# Nanobody design against SdhE

The target is the bacterial FAD assembly factor SdhE.

Target sequence: MNDLETDARRTLWRSRRGLLELDLLLPPFTRARYQLLDAAERAAYRALLEREDTEIWSWLQHRTTPDAPELLSIVEAILRFNTCAAQHAELN

Starting nanobody, numbered sequentially: QVQLQESGGGLVQAGGSLRLSCAASGRTDDISIAGWFRKAPGKEREFVAAIFLDDGIMYYADSVKGRFAFSRDNAKNTVYLQMNSLKPEDTAVYYCVADVDDDDDYDDDYYYDYWGQGTQVTVSS

Co-folded model of the target and the binder:
């Protein structure tokens, strides 16, 4: 298994939080998008996953904003992915 | 090709401790990640703890950090979950889960490959 595949598998496990709200958003994004991200984006996502569940959820609800632009960019990518996936499911 | 067997569940008073064990058998050399999930009645399965076997990094769900501790015995192909300061909300069936790193498997869409049958933990107030 190559280094990216190993990284993706570890990151998928890390994205499962035990909080339903996050488990509906983070693992689907990780499965579909993580290996398509560049190295800086992957590092930012891994850094996001090191944060507490309530903080991550607050960002995803737009109640607070991440303190780093690379974290904000990943939060927006997660939200964009989940909105796009819902629209494609409806068209099908 | 991997079988997982949990043990160590039971009934305990709030504030008490239990240690869960998960013994692996079969093609265990390919196991790369091991962990614990739990399911309480009326709730979805939730992540509890995991270990990356290649570097030994362990991590925990926020709800159990500081109370639960993961460990392993490589010689016995066994991982453990020490559960301290147990609360009634920890009541659940606990499942051992493993991912394998199979050089002949090019399909990376299969995660959480193997599951044990579960062991009941009941925490009374």
């Amino acid at each position: 298994m190559n280094d990216l595949e190993t990284d993706a598998r570890r990151t998928l496990w890390r994205s499962r939080r035990g909080l339903l709200e996050l488990d509906l958003l983070l693992p689907p994004f990780t499965r579909a998008r993580y290996q398509l991200l560049d190295a800086a984006e992957r590092a930012a996502y891994r850094a996001l996953l090191e944060r507490e569940d309530t903080e991550i959820w607050s960002w995803l609800q737009h109640r607070t904003t991440p303190d780093a632009p690379e974290l904000l960019s990943i939060v927006e990518a997660i939200l964009r992915f989940n909105t796009c996936a819902a629209q494609h499911a409806e068209l099908n | 090709q991997v079988q997982l067997q949990e043990s160590g569940g039971g009934l305990v008073q709030a504030g008490g401790s239990l240690r869960l064990s998960c013994a692996a058998s079969g093609r265990t050399d390919d196991i790369s990640i091991a962990g614990w999930f739990r399911k309480a009645p009326g709730k979805e399965r939730e992540f509890v703890a995991a270990i990356f076997l290649d570097d030994g990094i362990m991590y925990y769900a926020d709800s159990v950090k500081g109370r639960f501790a993961f460990s392993r015995d490589n010689a016995k192909n066994t991982v453990y979950l020490q559960m301290n300061s147990l609360k009634p909300e920890d009541t659940a069936v606990y499942y051992c889960v493993a991912d394998v790193d199979d050089d002949d498997d090019y399909d990376d869409d299969y995660y959480y490959d193997y599951w044990g049958q579960g062991t009941q933990v009941t925490v009374s107030s």

All structures and binding effects here are computed predictions rather than measurements.

## 1. I33V and Y111F

In the starting design, the initial template, I33 in CDR1 packs against target R9, R10 and W13, and Y111 in CDR3 against target R9 and L12. What do I33V and Y111F do to affinity?

Result: Predicted affinity falls sharply.

No reliable pose emerges. Valine may underfill the contact, or the tyrosine hydroxyl may matter; the pairing leaves this open.

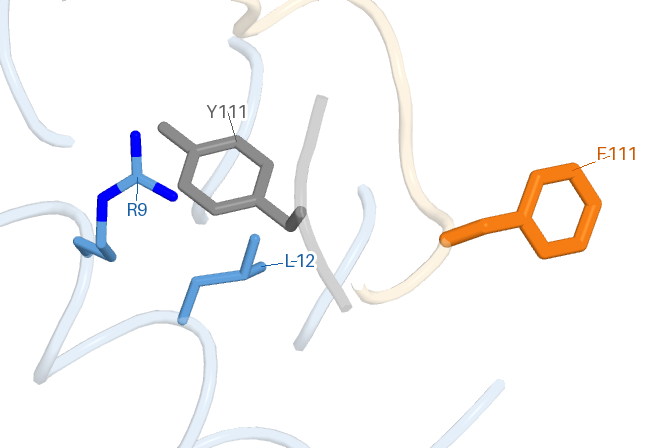
Y111F overlaid on the template's pose near target R9 and L12, with the old side chain gray, the new orange and the target blue. Only one of the repeated predictions is pictured each time, with dashes for its possible hydrogen bonds; the discussion ignores those that don't recur across predictions.

## 2. D108E

CDR3's D108 forms a salt bridge with target R9. Does D108E impair binding?

Result: No, predicted binding is left intact, and the template stays.

The longer acid makes no lasting target contact, suggesting that this bridge is dispensable.

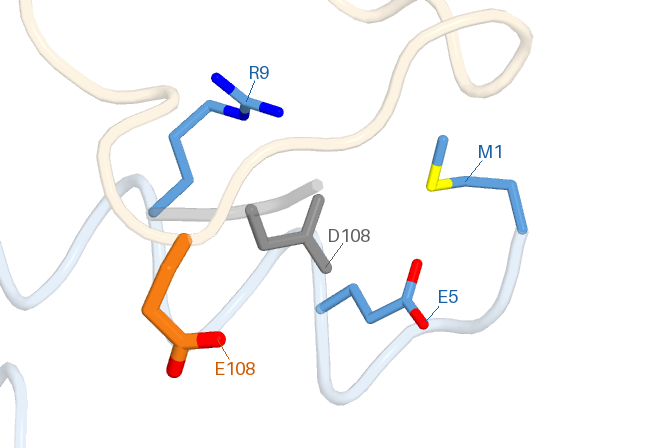
D108E with target M1, E5 and R9.

## 3. Y59L and Y112G

CDR2's Y59 packs against target W13 and R14 and hydrogen-bonds to their backbone. CDR3's Y112 also touches that tryptophan. Can Y59L with Y112G out-bind the template?

Result: No, it is predicted to fall short.

L59 keeps only the R14 packing, and G112 grazes target R16. Binder F47 and Y110 pick up target W13 and R31 respectively, while Y111 loses target L12. The missing hydrogen bonds and aromatic packing probably outweigh the gains, though neither mutation is isolated.

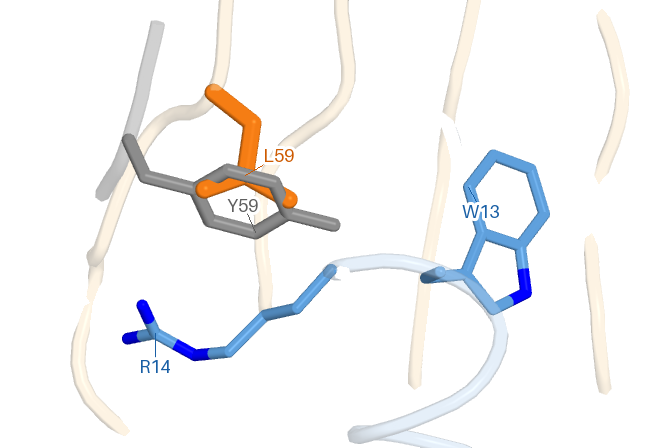
Y59L with target W13 and R14.

## 4. D55F

CDR2's D55 makes a salt bridge to target R10. Does D55F raise, lower or preserve binding?

Result: It greatly lowers predicted binding.

The complex has no dependable pose. An aromatic ring can stack on arginine, but here that apparently cannot replace charge pairing.

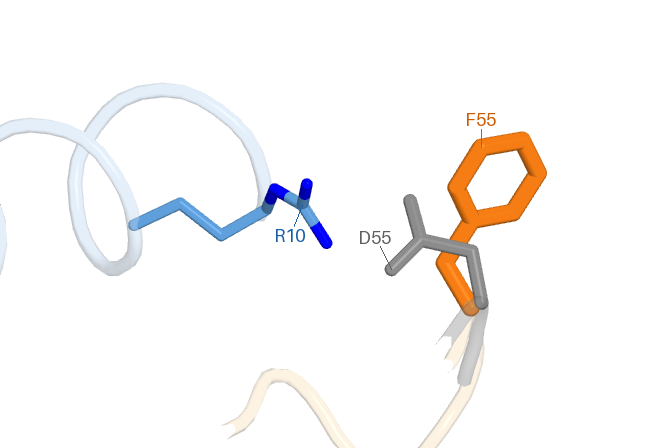
D55F overlaid on the template's pose near target R10.

## 5. D55W

Does D55W, putting an indole in place of the acid facing target R10, leave binding better or worse?

Result: Far worse, as modelled.

The pose is again uncertain. Tryptophan is bulky and uncharged, probably a poor substitute for a compact carboxylate.

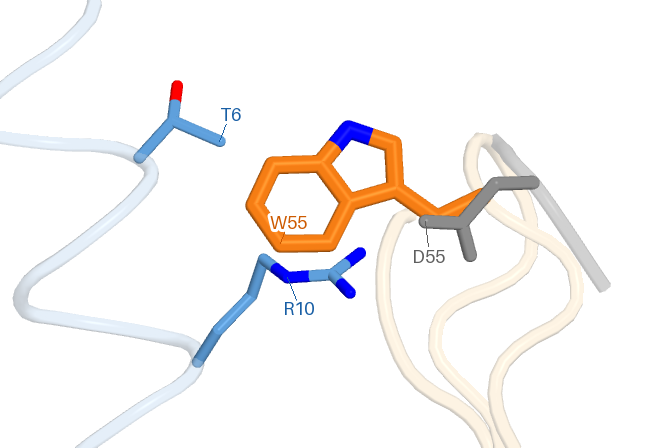
D55W overlaid on the template's pose near target T6 and R10.

## 6. D108N

D108N swaps an acid that pairs with target R9 for a similarly sized amide. What does it do to affinity?

Result: Nothing meaningful; predicted affinity holds steady and the template stays.

N108 has no persistent target contact, so the charge here appears optional.

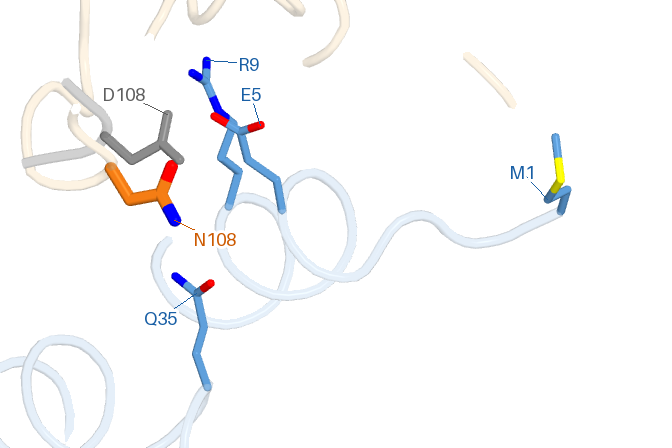
D108N with target M1, E5, R9 and Q35.

## 7. D108G

Does D108G, removing this R9-facing side chain altogether, impair binding?

Result: No, computed binding is about the same, and the template is retained.

G108 only brushes target R31. Binder D99 also pairs with target R9, which may explain the tolerance.

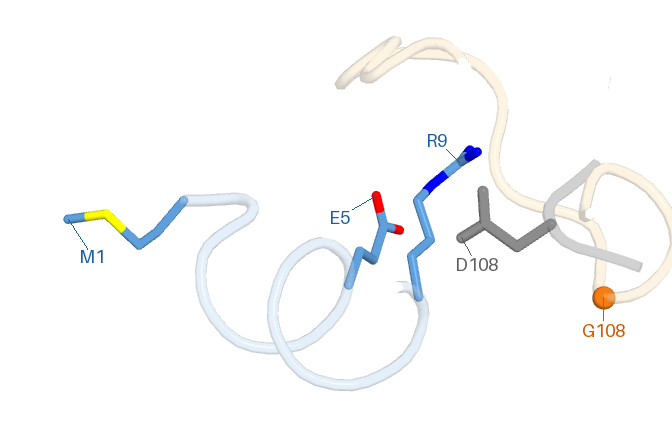
D108G with target M1, E5 and R9.

## 8. D99L

CDR3's D99 forms a salt bridge with target R9 and both hydrogen-bonds to and packs against target W13. Can D99L out-bind the template?

Result: No, it is predicted to fall far short.

No convincing pose is found. Leucine has a similar branched shape but can make neither polar bond, the likely cost.

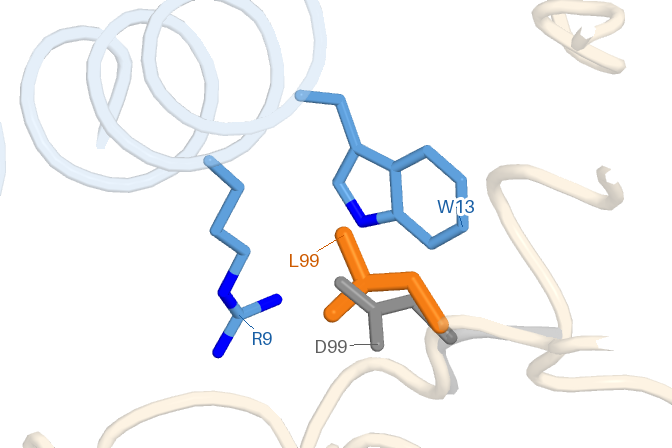
D99L with target R9 and W13.

## 9. D54T

CDR2's D54 shares target R10 with D55, through its own salt bridge. Does D54T raise, lower or preserve binding?

Result: It lowers predicted binding steeply.

The binder cannot be placed reliably. Threonine is polar but neutral, suggesting that one acid at this arginine is insufficient.

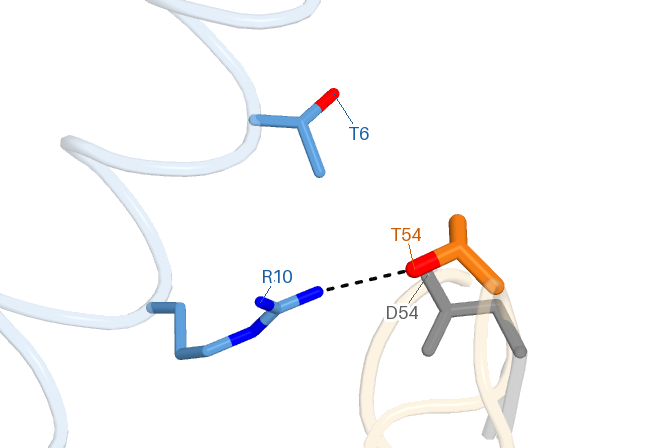
D54T with target T6 and R10.

## 10. A50P and D55Y

CDR2's A50 sits against target W13, while D55 pairs with target R10. Do A50P and D55Y leave binding better or worse?

Result: Much worse, in the prediction.

No clear pose results. Tyrosine plausibly shares the drawbacks of the other aromatics at 55, and proline could distort the strand at 50.

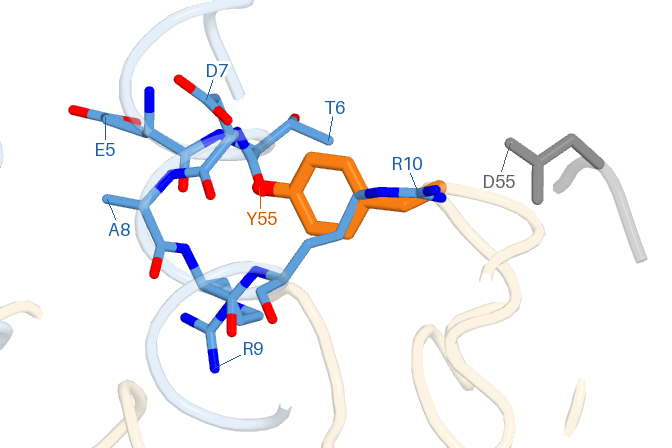
D55Y overlaid on the template's pose near target residues E5 through R10.

## 11. D99M

D99M puts a flexible thioether where aspartate links target R9 and W13. What does it do to affinity?

Result: Predicted affinity drops heavily.

As with leucine, the pose is unresolved. Hydrophobic packing seems unable to replace the carboxylate's bonds, even with added flexibility.

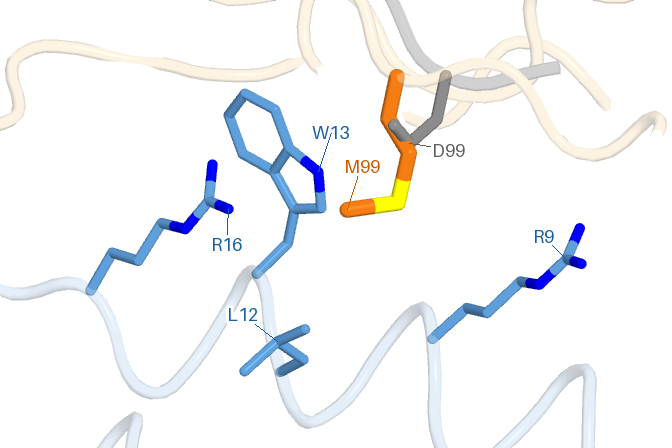
D99M with target R9, L12, W13 and R16.

## 12. A50P and Y112L

Binder A50 and Y112 both rest against target W13. Do A50P and Y112L impair binding?

Result: Yes, predicted binding is severely impaired.

There is no trustworthy pose. Proline, which lacks a backbone NH, is common to this step and step 10, making it a suspect without isolating it.

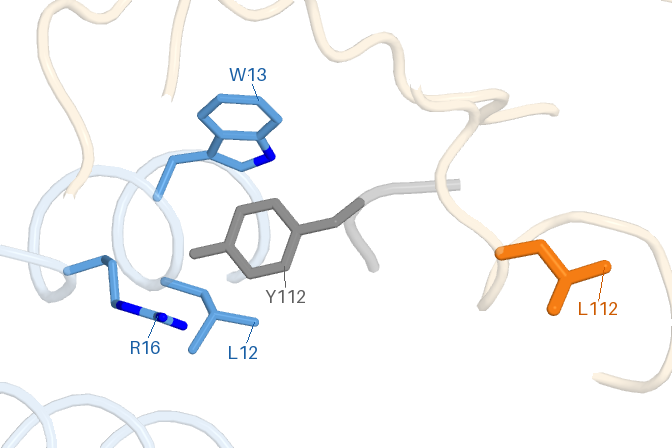
Y112L overlaid on the template's pose near target L12, W13 and R16.

## 13. D55I

D55I replaces the acid bridging to target R10 with a branched aliphatic side chain. Can it out-bind the template?

Result: No, it falls far behind in predicted binding.

The pose is undetermined, so the trouble extends beyond rings. Every replacement at 55 removes charge and adds bulk, and either could contribute.

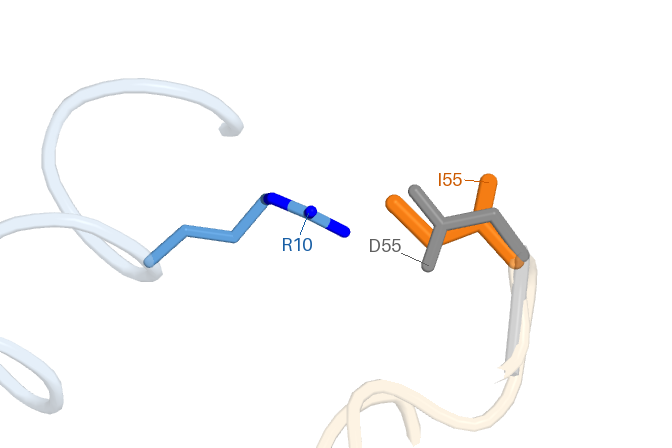
D55I overlaid on the template's pose near target R10.

## 14. A34F and D54V

CDR1's A34 lightly touches target W13, and D54 pairs with target R10. Do A34F and D54V raise, lower or preserve binding?

Result: They markedly lower predicted binding.

No credible pose appears. Valine, like threonine, gives up the charge at 54, which could suffice; phenylalanine may also crowd the tryptophan.

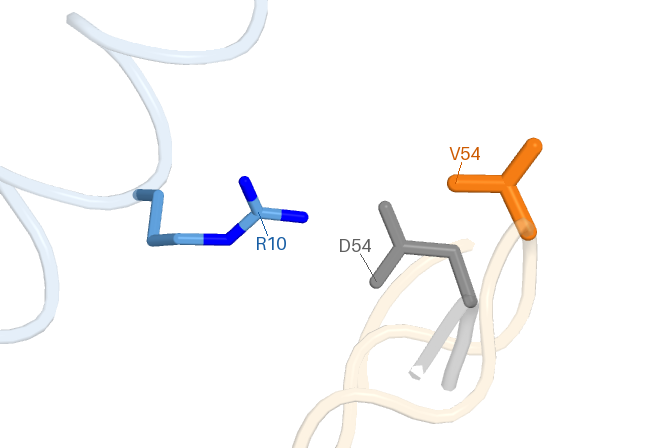
D54V with target R10.

## 15. D113E

CDR3's D113 makes only glancing contact with target R9. Does D113E leave binding better or worse?

Result: Better, as predicted, and this variant becomes the template.

E113 forms a salt bridge with target R16, probably because the extra methylene extends its reach. Binder F52 gains packing on target R14, while Y111 loses target L12 and Y112 loses target W13.

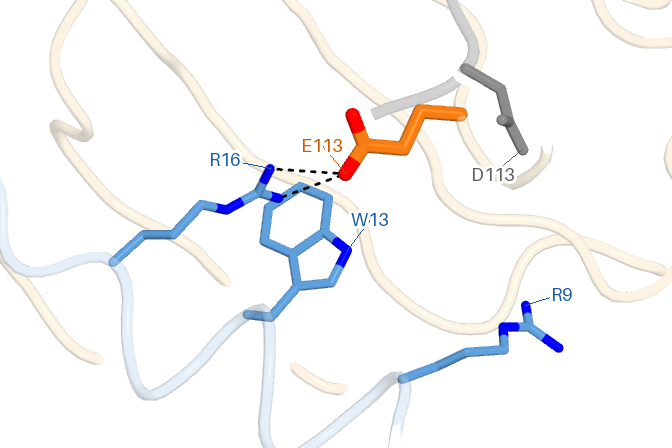
D113E with target R9, W13 and R16.

## 16. I33L and Y112F

In this template, I33 packs against target R10 and W13, and Y112 just skims target R9. What do I33L and Y112F do to affinity?

Result: They sharply reduce predicted affinity.

No well-defined pose remains. Since Y112 contributes little contact, the altered branching at 33 is the likelier cause, though this is not tested alone.

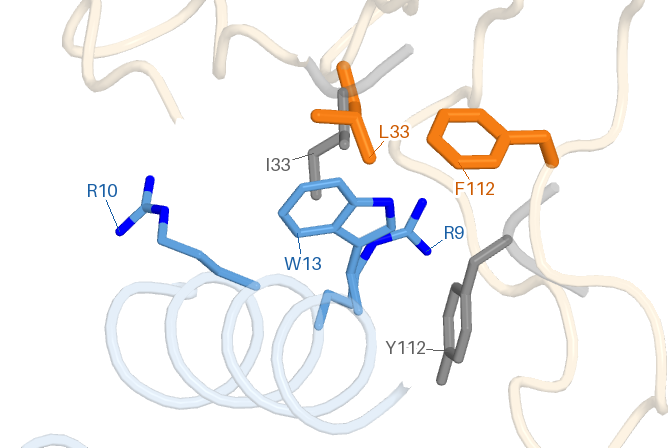
I33L and Y112F with target R9, R10 and W13.

## 17. F52R

CDR2's F52 lies against target R10 and R14. Does F52R impair binding?

Result: Yes, modelled binding is badly impaired.

The binder finds no settled pose. A positive charge beside two arginines is probably repelled, and the ring's packing is given up.

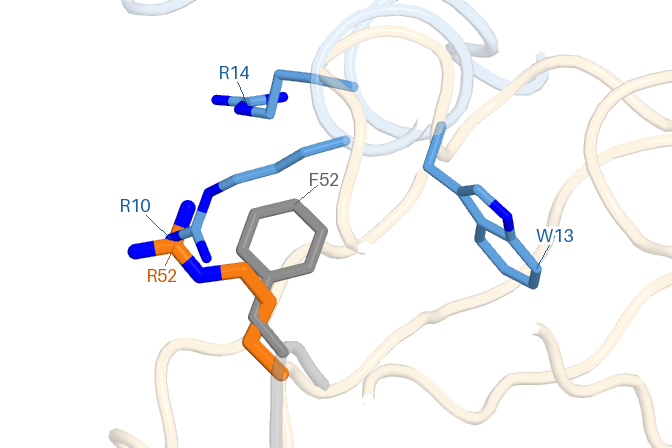
F52R overlaid on the template's pose near target R10, W13 and R14.

## 18. D101L and Y112L

CDR3's D101 now forms a salt bridge with target R9, which Y112 scarcely touches. Can D101L with Y112L out-bind the template?

Result: Yes, it is predicted to, and both mutations are kept.

L101 packs against target M1, while L112 has no stable target contact. Binder E113 gains a bridge to target R9, E46 meets target G18, and D62 hydrogen-bonds to the backbone of target D53. Binder F52 loses target R14, and K65 loses a bridge to target E52.

Leucine plausibly suits the methionine while E113 takes over the arginine, but neither mutation can be credited alone. Y112L's acceptance here further implicates proline in step 12, although the templates differ.

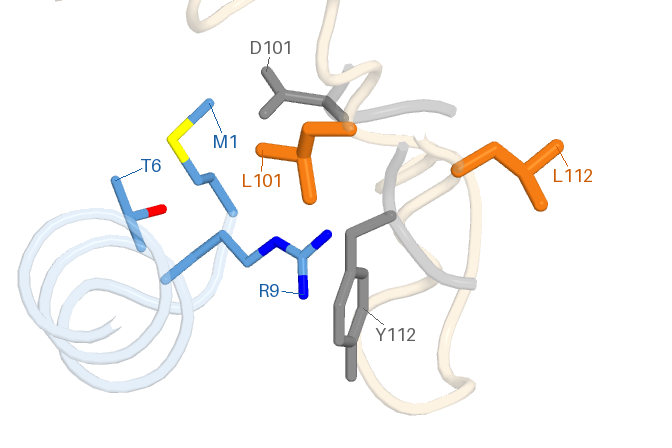
D101L and Y112L with target M1, T6 and R9.

## What does SdhE want from a binder?

The best design carries D101L, Y112L and D113E. It has a confidently modelled interface and far better predicted binding than the start.

Final sequence: QVQLQESGGGLVQAGGSLRLSCAASGRTDDISIAGWFRKAPGKEREFVAAIFLDDGIMYYADSVKGRFAFSRDNAKNTVYLQMNSLKPEDTAVYYCVADVLDDDDYDDDYYLEYWGQGTQVTVSS

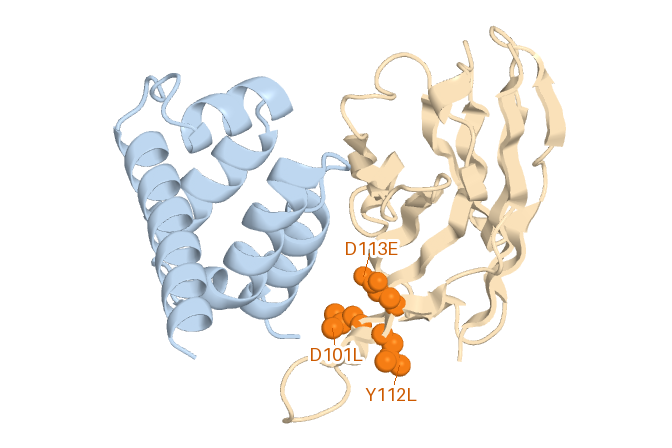
The whole final complex, target pale blue and binder pale orange, with changed side chains as orange spheres.

The predictions favor acids placed against the arginines surrounding target W13. Binder D54 and D55 pair with R10, D99 links R9 to W13, and the longer E113 reaches both R9 and R16.

They also favor keeping the close packing around that tryptophan, supplied by binder I33, F37, A50 and V97, with Y59 hydrogen-bonding to its backbone. Binder F52 and F47 lay rings against target R10 and R16 respectively. Evidence for 33, 50 and 59 comes only from paired mutations, and 37, 47 and 97 are untested.

Position 108 tolerates glutamate, asparagine and glycine, and leucines at 101 and 112 are favored together. The predictions argue against hydrophobic replacements at 55 or 99, neutral branched residues at 54, a positive charge at 52 and, less certainly, proline at 50 or reshaping I33.